Editing an antibody Fv against a BrnT family toxin

The starting design is an antibody Fv, made of a heavy chain (HC) and a light chain (LC) variable domain, set against a bacterial BrnT family toxin. Every structure and outcome described here is a computed prediction, with no experiment to confirm it.

Target sequence: MKRQSDFEWDSEKDKSNQKKHGVSFALAQLAFLDEHRVILEDLEHSRDEKRYYCLGRIADGIMTVRFTYRQDKIKIIGAGYWRKGKQIYERENKIHG

Starting design: VH: QVQLQQWGAGLLKPSETLSLTCAVYGGSFKDYSWSWIRQPPGKGLEWIGEIDLSGDTNYNPSLKSRVTMSVDTSKNQFSLKVSSVTAADTAVYFCARVDQLLGIISVWGKGTTVTVSS VL: QSVLTQPPSASGTPGQRVSISCSGSSSLIEKNVVWWYQQLPGTAPKLLIFQNNVRPSGVPDRFSGSKSGTSASLAISGLRSEDEADYYCAAYDRSRSRVVFGTGTKVTVL

Structure prediction before any mutation:
């Protein structure tokens, strides 16, 4: 069984994300701890390398984290509080009726 | 919120087989693996092993010859058997959920005390 | 067999800082991530720190983790009576496909 064990990211992308969206990639790690997190493939941007969203609740709301798998690591490539991600998270977790 | 509920016989005699079951409520049973950890009285945590939904297991080598884990996806349950028990197997046994994405044991059952009498 | 070694005990008075070390091999600590569990008396362990130094929601900021070389550390600043517990580091041994728990540290608040 293969296990992911670490996160990685580009430090310049982290700095840019903090300036643009007010969110660090270090904080984005917390979205993955949400036991109700939703993982979705980003079909629009999965060309040469598959990209994913993690939709997870943290203290400030439901965060959308964009990531890809790199061997045994999770590479974070973007994070923010996006309305579409929040809507999907709430739909997937509230109901099935 | 995910909850793990565990049960099984708490008092055994030497040479008997320990058998514990853990049921998963309030969360996905799929997409995770499942683990048993034990703790002898006054001592530390000892990882026993883990099993995924396909039935793949990894066991602690010190226990491997006596340990069997199984999963029943129709009931959202997983089980531990430890054969040929001795007093050294007296411990609190915890079931737990393993987050395969993060590589951590993230949710624990409340534990079942198992005592092997002499 | 892979081992993560911790001091068996640590103590302090309320308000003091207590540090707990976790030592192991390069494959267990240096090339891997370390997580920490708090076990209050009579209860199951609870995840306290993951990814070496990240606090889950609900964990007070007086708990912090760090890692350098083959050693990881958990620090409790501003020690409180409710911090009296056993603390375990943990890591995944990739070469043997198994979880390794540290030997455990009992923290006593004097």
């Amino acid at each position: 069984m293969k296990r992911q064990s670490d996160f990685e990211w580009d430090s310049e992308k982290d700095k840019s994300n903090q300036k643009k969206h007010g969110v660090s990639f270090a904080l984005a790690q917390l979205a993955f701890l949400d036991e109700h997190r939703v993982i979705l493939e980003d079909l629009e941007h999965s060309r040469d390398e598959k990209r994913y969203y993690c939709l997870g609740r943290i203290a400030d709301g439901i965060m959308t984290v964009r990531f890809t798998y790199r061997q045994d690591k999770i590479k974070i490539i973007g994070a923010g509080y996006w309305r579409k991600g929040k809507q999907i998270y709430e739909r997937e977790n509230k109901i099935h009726g | 919120q995910v909850q793990l509920q565990q049960w099984g016989a708490g008092l055994l005699k030497p040479s008997e087989t320990l058998s514990l079951t853990c049921a998963v409520y309030g969360g996905s049973f799929k997409d995770y693996s499942w683990s048993w950890i034990r703790q002898p009285p006054g001592k530390g945590l000892e990882w026993i092993g883990e099993i995924d939904l396909s039935g793949d297991t990894n066991y602690n080598p010190s226990l491997k010859s006596r340990v069997t884990m199984s999963v029943d996806t129709s009931k959202n349950q997983f089980s531990l058997k430890v054969s040929s028990v001795t007093a050294a197997d007296t411990a609190v046994y915890f079931c737990a959920r393993v987050d395969q994405l993060l590589g951590i044991i993230s949710v624990w059952g409340k534990g079942t005390t198992v005592t092997v009498s002499s | 067999q892979s081992v993560l070694t911790q001091p068996p005990s640590a103590s302090g008075t309320p308000g003091q800082r207590v540090s707990i070390s976790c030592s192991g091999s390069s494959s267990l600590i240096e090339k891997n991530v370390v997580w920490w569990y708090q076990q209050l008396p009579g209860t199951a362990p609870k995840l306290l720190i993951f990814q070496n130094n990240v606090r889950p929601s609900g964990v007070p900021d007086r708990f912090s983790g760090s890692k350098s070389g083959t050693s990881a550390s958990l620090a409790i600043s501003g020690l409180r009576s409710e911090d009296e517990a056993d603390y375990y580091c943990a890591a995944y041994d990739r070469s043997r496909s198994r979880v390794v728990f540290g030997t455990g540290t009992k923290v006593t608040v004097l």

Numbering runs sequentially along each chain rather than by an antibody scheme. Binder residues carry HC or LC, and residues without a prefix belong to the target.

At the start, CDR-H3 lays its leucines on a largely hydrophobic surface: HC L101 against F32, R37, Y69 and I74, and HC L102 against F7, F32 and L33. LC F50, LC V54 and LC P56 cover the helical residues L30 and L33. Salt bridges join HC E50 to R3, HC D99 to R37 and LC R94 to D72. This design is the first incumbent, meaning the best so far, from which the next mutant is made.

1. The first mutant combines LC Q51L and LC R94W. LC Q51 in CDR-L2 rests on F7, while LC R94 in CDR-L3 hydrogen-bonds to S5 and pairs with D72. The result is predicted to be a looser binder than the incumbent. It cannot be placed reliably on the target. Tryptophan cannot replace the charge facing D72, which is a plausible cost, though either edit could be responsible.

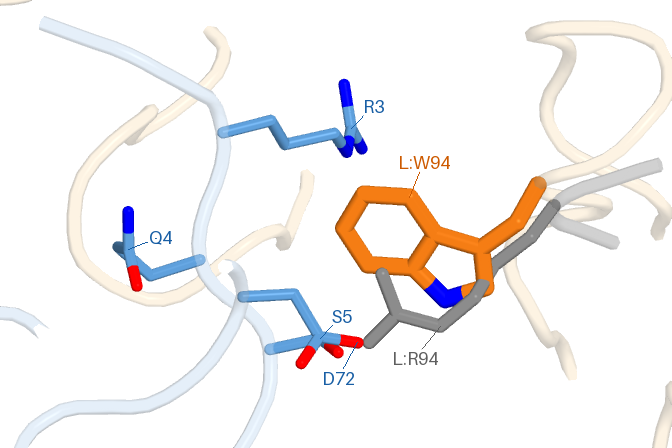
LC R94W near R3, Q4, S5 and D72, with the old side chain gray, the new one orange and target residues blue. Dashes in these pictures mark polar contacts in a single prediction; a bond that most other predictions lack is treated as absent in the text.

2. HC E50Y changes the CDR-H2 partner of R3, and HC L102Y changes the CDR-H3 leucine lying on F7, F32 and L33. Were the binder to take on both, the expected result would be a large loss of binding. No dependable bound structure emerges. One tyrosine removes a negative charge, and the other may be too bulky and polar for the leucine's niche.

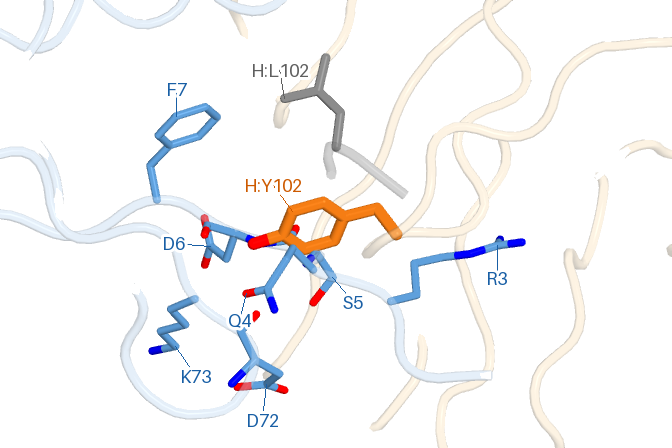
HC L102Y laid onto the earlier design's pose, with target residues including R3, D6, F7 and D72.

3. HC G26A alters a CDR-H1 glycine that grazes H36, and LC F50Y adds a hydroxyl to the framework ring covering L30 and L33. In the prediction, this mutant seems to bind less strongly than the incumbent. The alanine finds no lasting contact, and the tyrosine keeps L33 but loses L30. A hydroxyl may suit these leucines poorly, although replacing glycine could also strain the HC loop.

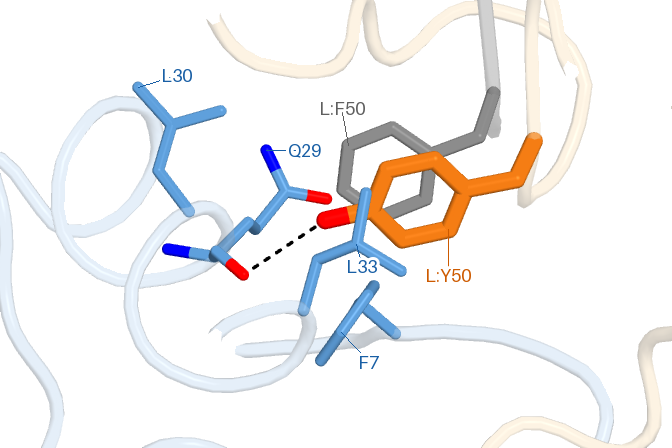
LC F50Y beside target residues F7, Q29, L30 and L33.

4. HC D99N and HC G103N both fall in CDR-H3, where the aspartate pairs with R37 and the glycine brushes R3 and Q4. The mutant's computed affinity sinks far below the incumbent's. Its position on the target is uncertain. Asparagine keeps the aspartate's shape without its charge, so the lost salt bridge is one suspect, and crowding where the glycine sat is another.

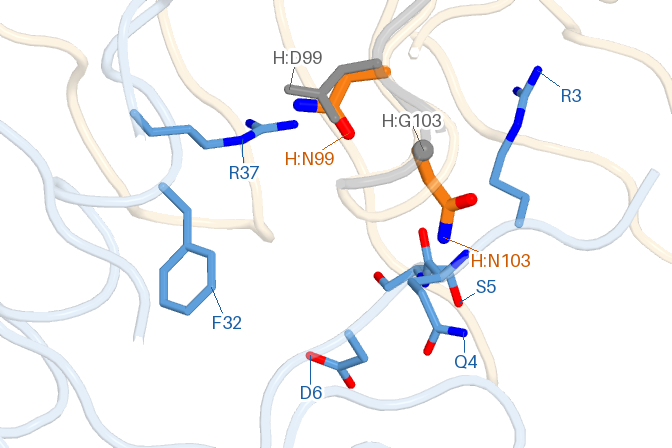
HC D99N and HC G103N laid onto the earlier design's pose, with target residues including R3, Q4, F32 and R37.

5. LC R96Q neutralizes a CDR-L3 arginine that has no consistent contact with the target. The predicted outcome is essentially no change in engagement, and the incumbent stays. The glutamine finds no partner either, which probably explains why the charge matters so little here.

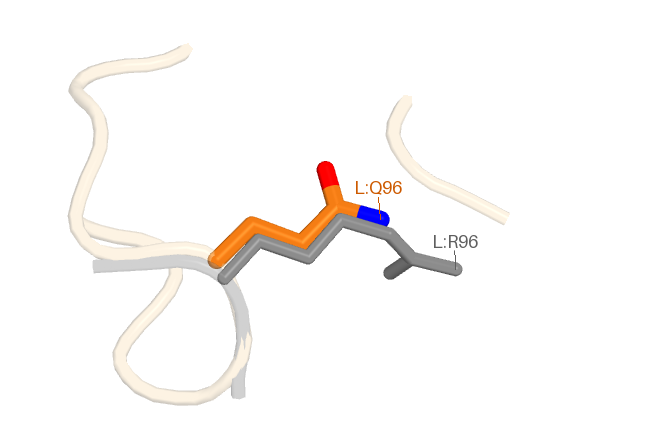
LC R96Q, with no target residue close enough to be drawn.

6. HC D99Y replaces the partner of R37, and HC L101Q replaces the leucine set among F32, R37, Y69 and I74. For this mutant, modelled binding deteriorates sharply. There is no trustworthy pose to inspect, but the likely trouble is losing a charge pair while also putting a polar amide on a greasy surface.

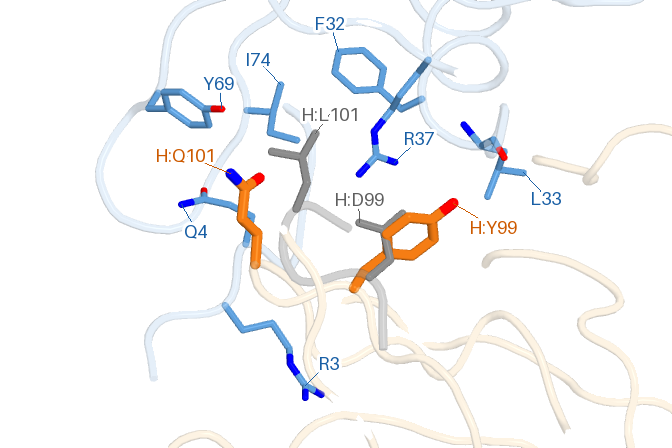
HC L101Q and HC D99Y laid onto the earlier design's pose, with target residues including F32, R37, Y69 and I74.

7. HC E50P and HC L101T revisit the glutamate that pairs with R3 and the leucine that meets F32, R37, Y69 and I74. Together they give a looser predicted binder than the incumbent. The proline has no stable contact, and the short threonine only skims its neighbors, including R37, I39 and I74. New links from HC R97 to E35 and from LC Q51 to D6 apparently cannot make up for the lost bridge and packing.

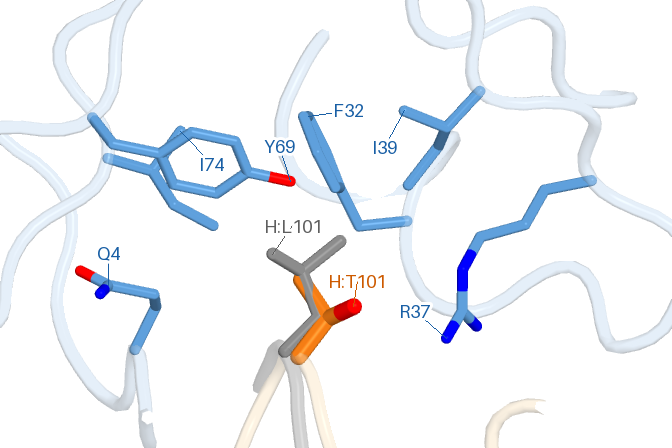
HC L101T among target residues Q4, F32, R37, I39, Y69 and I74.

8. HC V98T and HC G103S put small hydroxyl side chains into CDR-H3, where the valine lightly touches R3 and the glycine grazes R3 and Q4. Were the binder to adopt them, the predicted result would be improved binding, so both are carried forward. The new residues make the same faint contacts as the old. Elsewhere, HC Y32 hydrogen-bonds to the backbone of E35, HC R97 pairs with E35 and LC Q51 hydrogen-bonds to D6, while HC L101 leaves Y69. The benefit may come indirectly from a shift in how the loop sits, and neither edit can be credited alone.

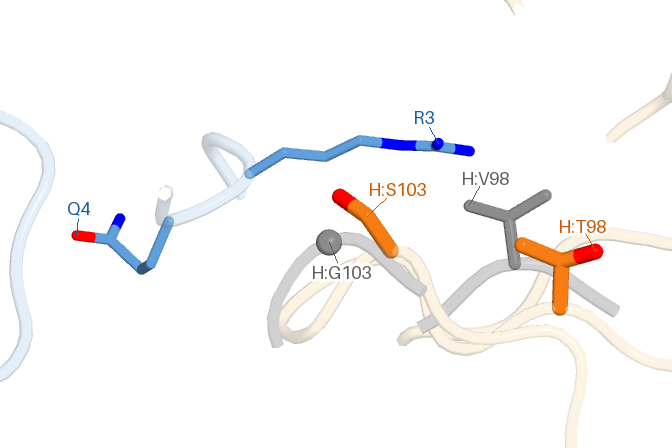
HC G103S and HC V98T beside target residues R3 and Q4.

9. HC E50R reverses the charge facing R3. It comes with LC R94S, shortening an arginine that now lies against S5 and hydrogen-bonds to the backbone of R3. As modelled, the mutant seems to bind less strongly than the incumbent. HC R50 holds no contact, LC S94 merely brushes Q4, and LC Y92 slips off R3. HC L101 regains Y69 but loses Q4. Both edits remove a hold on R3, which probably loosens the target's N-terminal segment.

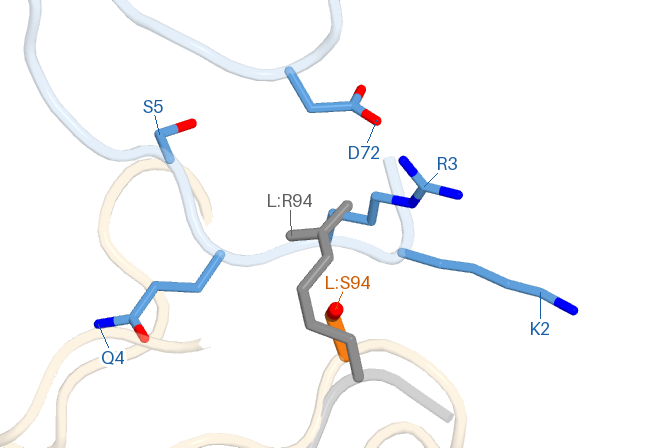
LC R94S with target residues K2, R3, Q4, S5 and D72.

10. HC I104W enlarges a CDR-H3 residue that just reaches L33, and LC F50T swaps out the ring now spanning Q29, L30 and L33. Predicted affinity falls far below the incumbent's. The mutant has no reliable placement. Threonine is probably too small to cover the helix, and the tryptophan may add a clash.

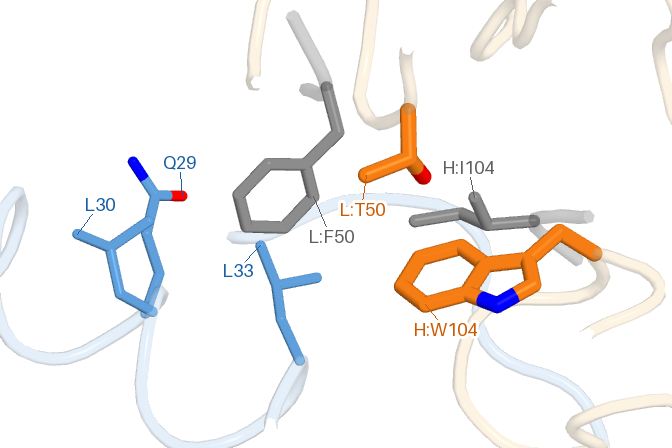
LC F50T and HC I104W with target residues Q29, L30 and L33.

11. HC Q100L changes a CDR-H3 glutamine that, in the incumbent, only skims K2 and R3. The computed outcome is improved engagement, and this mutant becomes the incumbent. The leucine lies against M1 and R3 and makes a backbone-to-backbone hydrogen bond with Q4, a bond HC L101 gives up. HC E50 and HC D52 also close in on M1, HC Y32 switches from E35 to R37, and HC R97 lets go of E35. This lone edit earns the credit, probably because leucine offers a nonpolar surface to the methionine and the arginine's aliphatic stem.

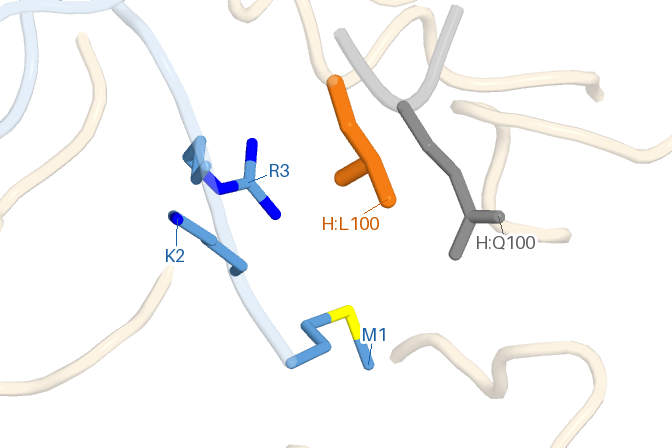
HC Q100L beside target residues M1, K2 and R3.

12. LC Y92D and LC R94A both sit in CDR-L3. The tyrosine rests on R3, and the arginine is once more bonded to S5 and paired with D72. For this mutant, predicted binding deteriorates. The aspartate does form a salt bridge with R3, and LC R96 moves in on R3 and S5. However, the alanine has no steady partner, and HC L100 and HC S103 lose their packing against R3. A new charge pair seems not to repay the loss of both the ring and the D72 bridge.

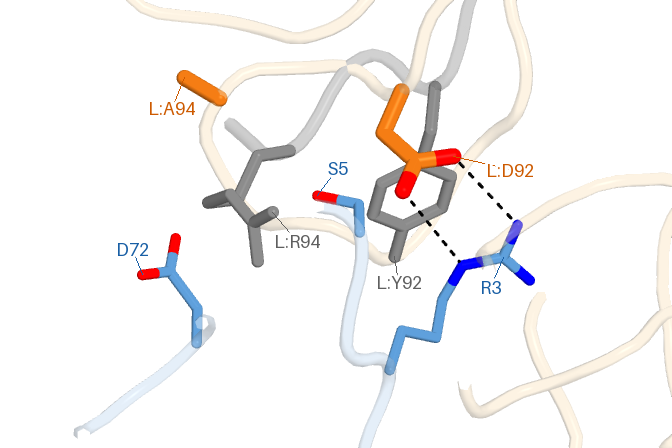
LC R94A and LC Y92D with target residues R3, S5 and D72.

13. HC D56G removes a CDR-H2 side chain that grazes M1, and LC P56L replaces the CDR-L2 proline resting on L33. The resulting binder is expected to be looser than the incumbent. The leucine still meets L33, but the glycine loses touch with M1. That methionine trades HC E50 and HC D52 for HC D31 and HC L101, and HC Y32 releases R37. A less favorable seat for M1 may be the cost, as may extra flexibility in either loop.

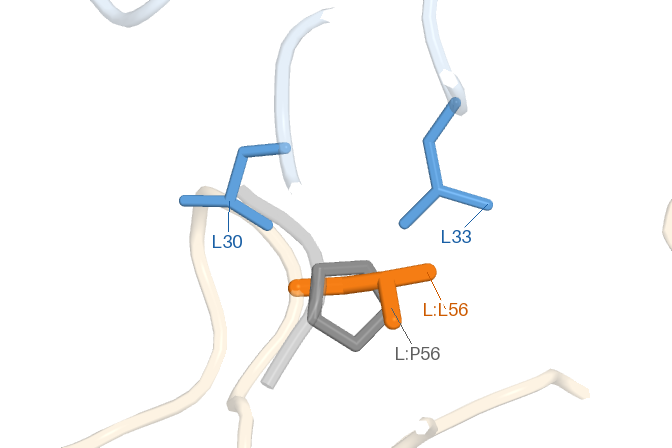
LC P56L beside target residues L30 and L33.

14. HC I51W enlarges a CDR-H2 residue at the edge of M1, while LC Y92E puts an acid in place of the ring on R3. Were the binder to take on this pair, the prediction would be a large loss of binding. No bound arrangement can be trusted. An acid again may be a poor substitute for the ring, and tryptophan could distort CDR-H2.

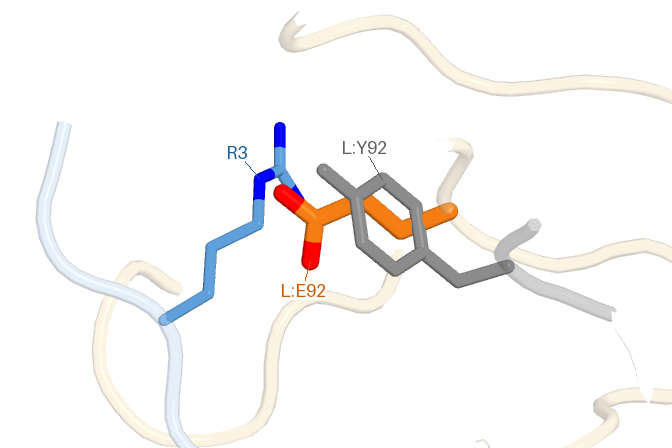
LC Y92E beside target residue R3.

15. HC D31Q and HC Y32L are neighbors in CDR-H1, where the aspartate brushes R37 and I39 and the tyrosine hydrogen-bonds to R37. The modelled mutant seems to bind less strongly than the incumbent. The glutamine gains a hydrogen bond to Y69, but the leucine makes no lasting contact. HC R97 settles against E35 and HC L101 against Q4. With such mixed changes, the contacts do not clearly explain the result.

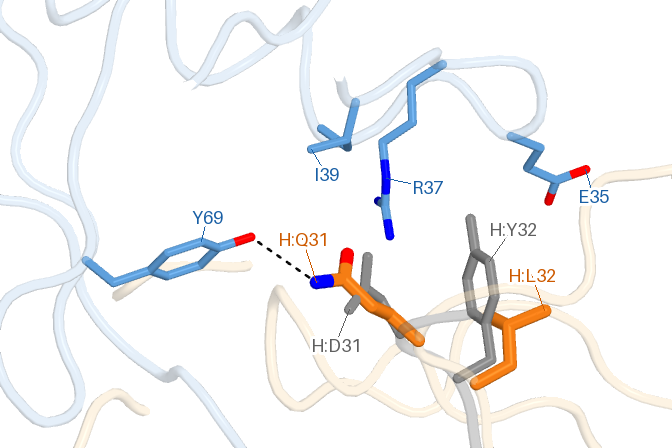
HC D31Q and HC Y32L with target residues E35, R37, I39 and Y69.

16. LC Y92F removes the hydroxyl from the ring on R3, and LC R94K exchanges the arginine that engages S5 and D72. The mutant's predicted affinity rises above the incumbent's, and both edits are kept. Phenylalanine stays on R3, and lysine retains the D72 salt bridge without the bond to S5. HC S103 gains a hydrogen bond to the backbone of Q4 and LC Q51 gains one to D6, while HC Y32 releases R37. Keeping ring and charge in slimmer side chains may let the neighbors settle better, though the edits' shares cannot be separated.

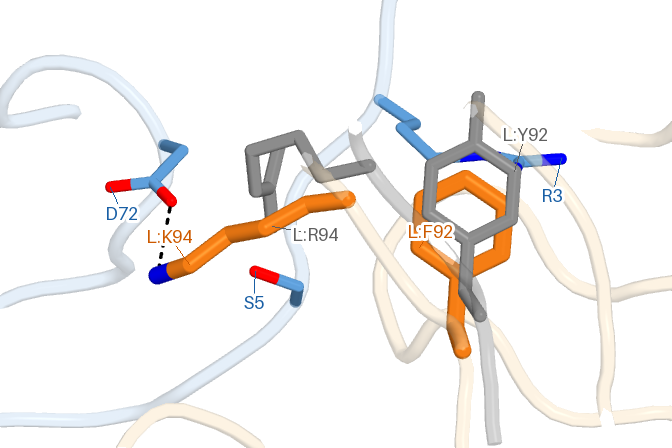
LC R94K and LC Y92F with target residues R3, S5 and D72.

The best design overall is mutant 16, which carries HC V98T, HC Q100L, HC G103S, LC Y92F and LC R94K. It is predicted to bind far better than the starting design, and its interface is modelled with confidence.

Final design: VH: QVQLQQWGAGLLKPSETLSLTCAVYGGSFKDYSWSWIRQPPGKGLEWIGEIDLSGDTNYNPSLKSRVTMSVDTSKNQFSLKVSSVTAADTAVYFCARTDLLLSIISVWGKGTTVTVSS VL: QSVLTQPPSASGTPGQRVSISCSGSSSLIEKNVVWWYQQLPGTAPKLLIFQNNVRPSGVPDRFSGSKSGTSASLAISGLRSEDEADYYCAAFDKSRSRVVFGTGTKVTVL

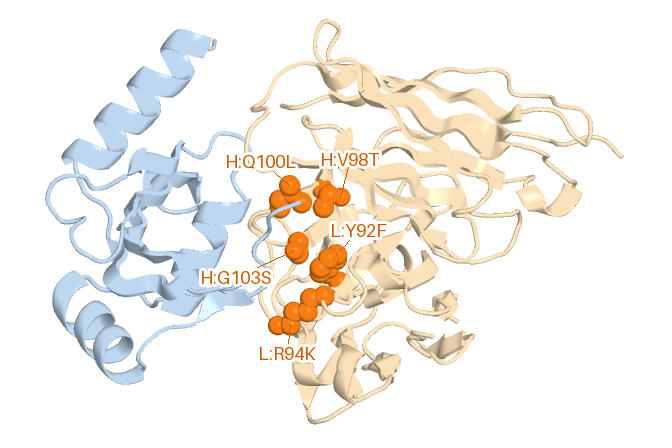
The whole final complex, with the target pale blue, the binder pale orange and side chains that differ from the start as orange spheres.

The predictions favor a hydrophobic center on CDR-H3: HC L100 for M1 and R3, HC L101 for R37, I39 and Y69, and HC L102 for F7, F32 and L33. Small hydroxyl residues, HC T98 and HC S103, are favored as a pair on either side, with the loop's backbone bonding to Q4. Phenylalanine suits LC 50, over the helix at Q29, L30 and L33, and also LC 92, against R3. Around these, the favored charges are acids at HC 50 and HC 99, facing R3 and R37, and a base at LC 94, facing D72.

The predictions disfavor mutants that remove or reverse those charges, put polar residues at HC 101, trade the LC 92 ring for an acid, or give LC 50 a threonine or tyrosine. The same goes for bulky aromatics at HC 51, HC 102 or HC 104. These warnings all come from paired edits, so each is firmer for the pair than for either position alone.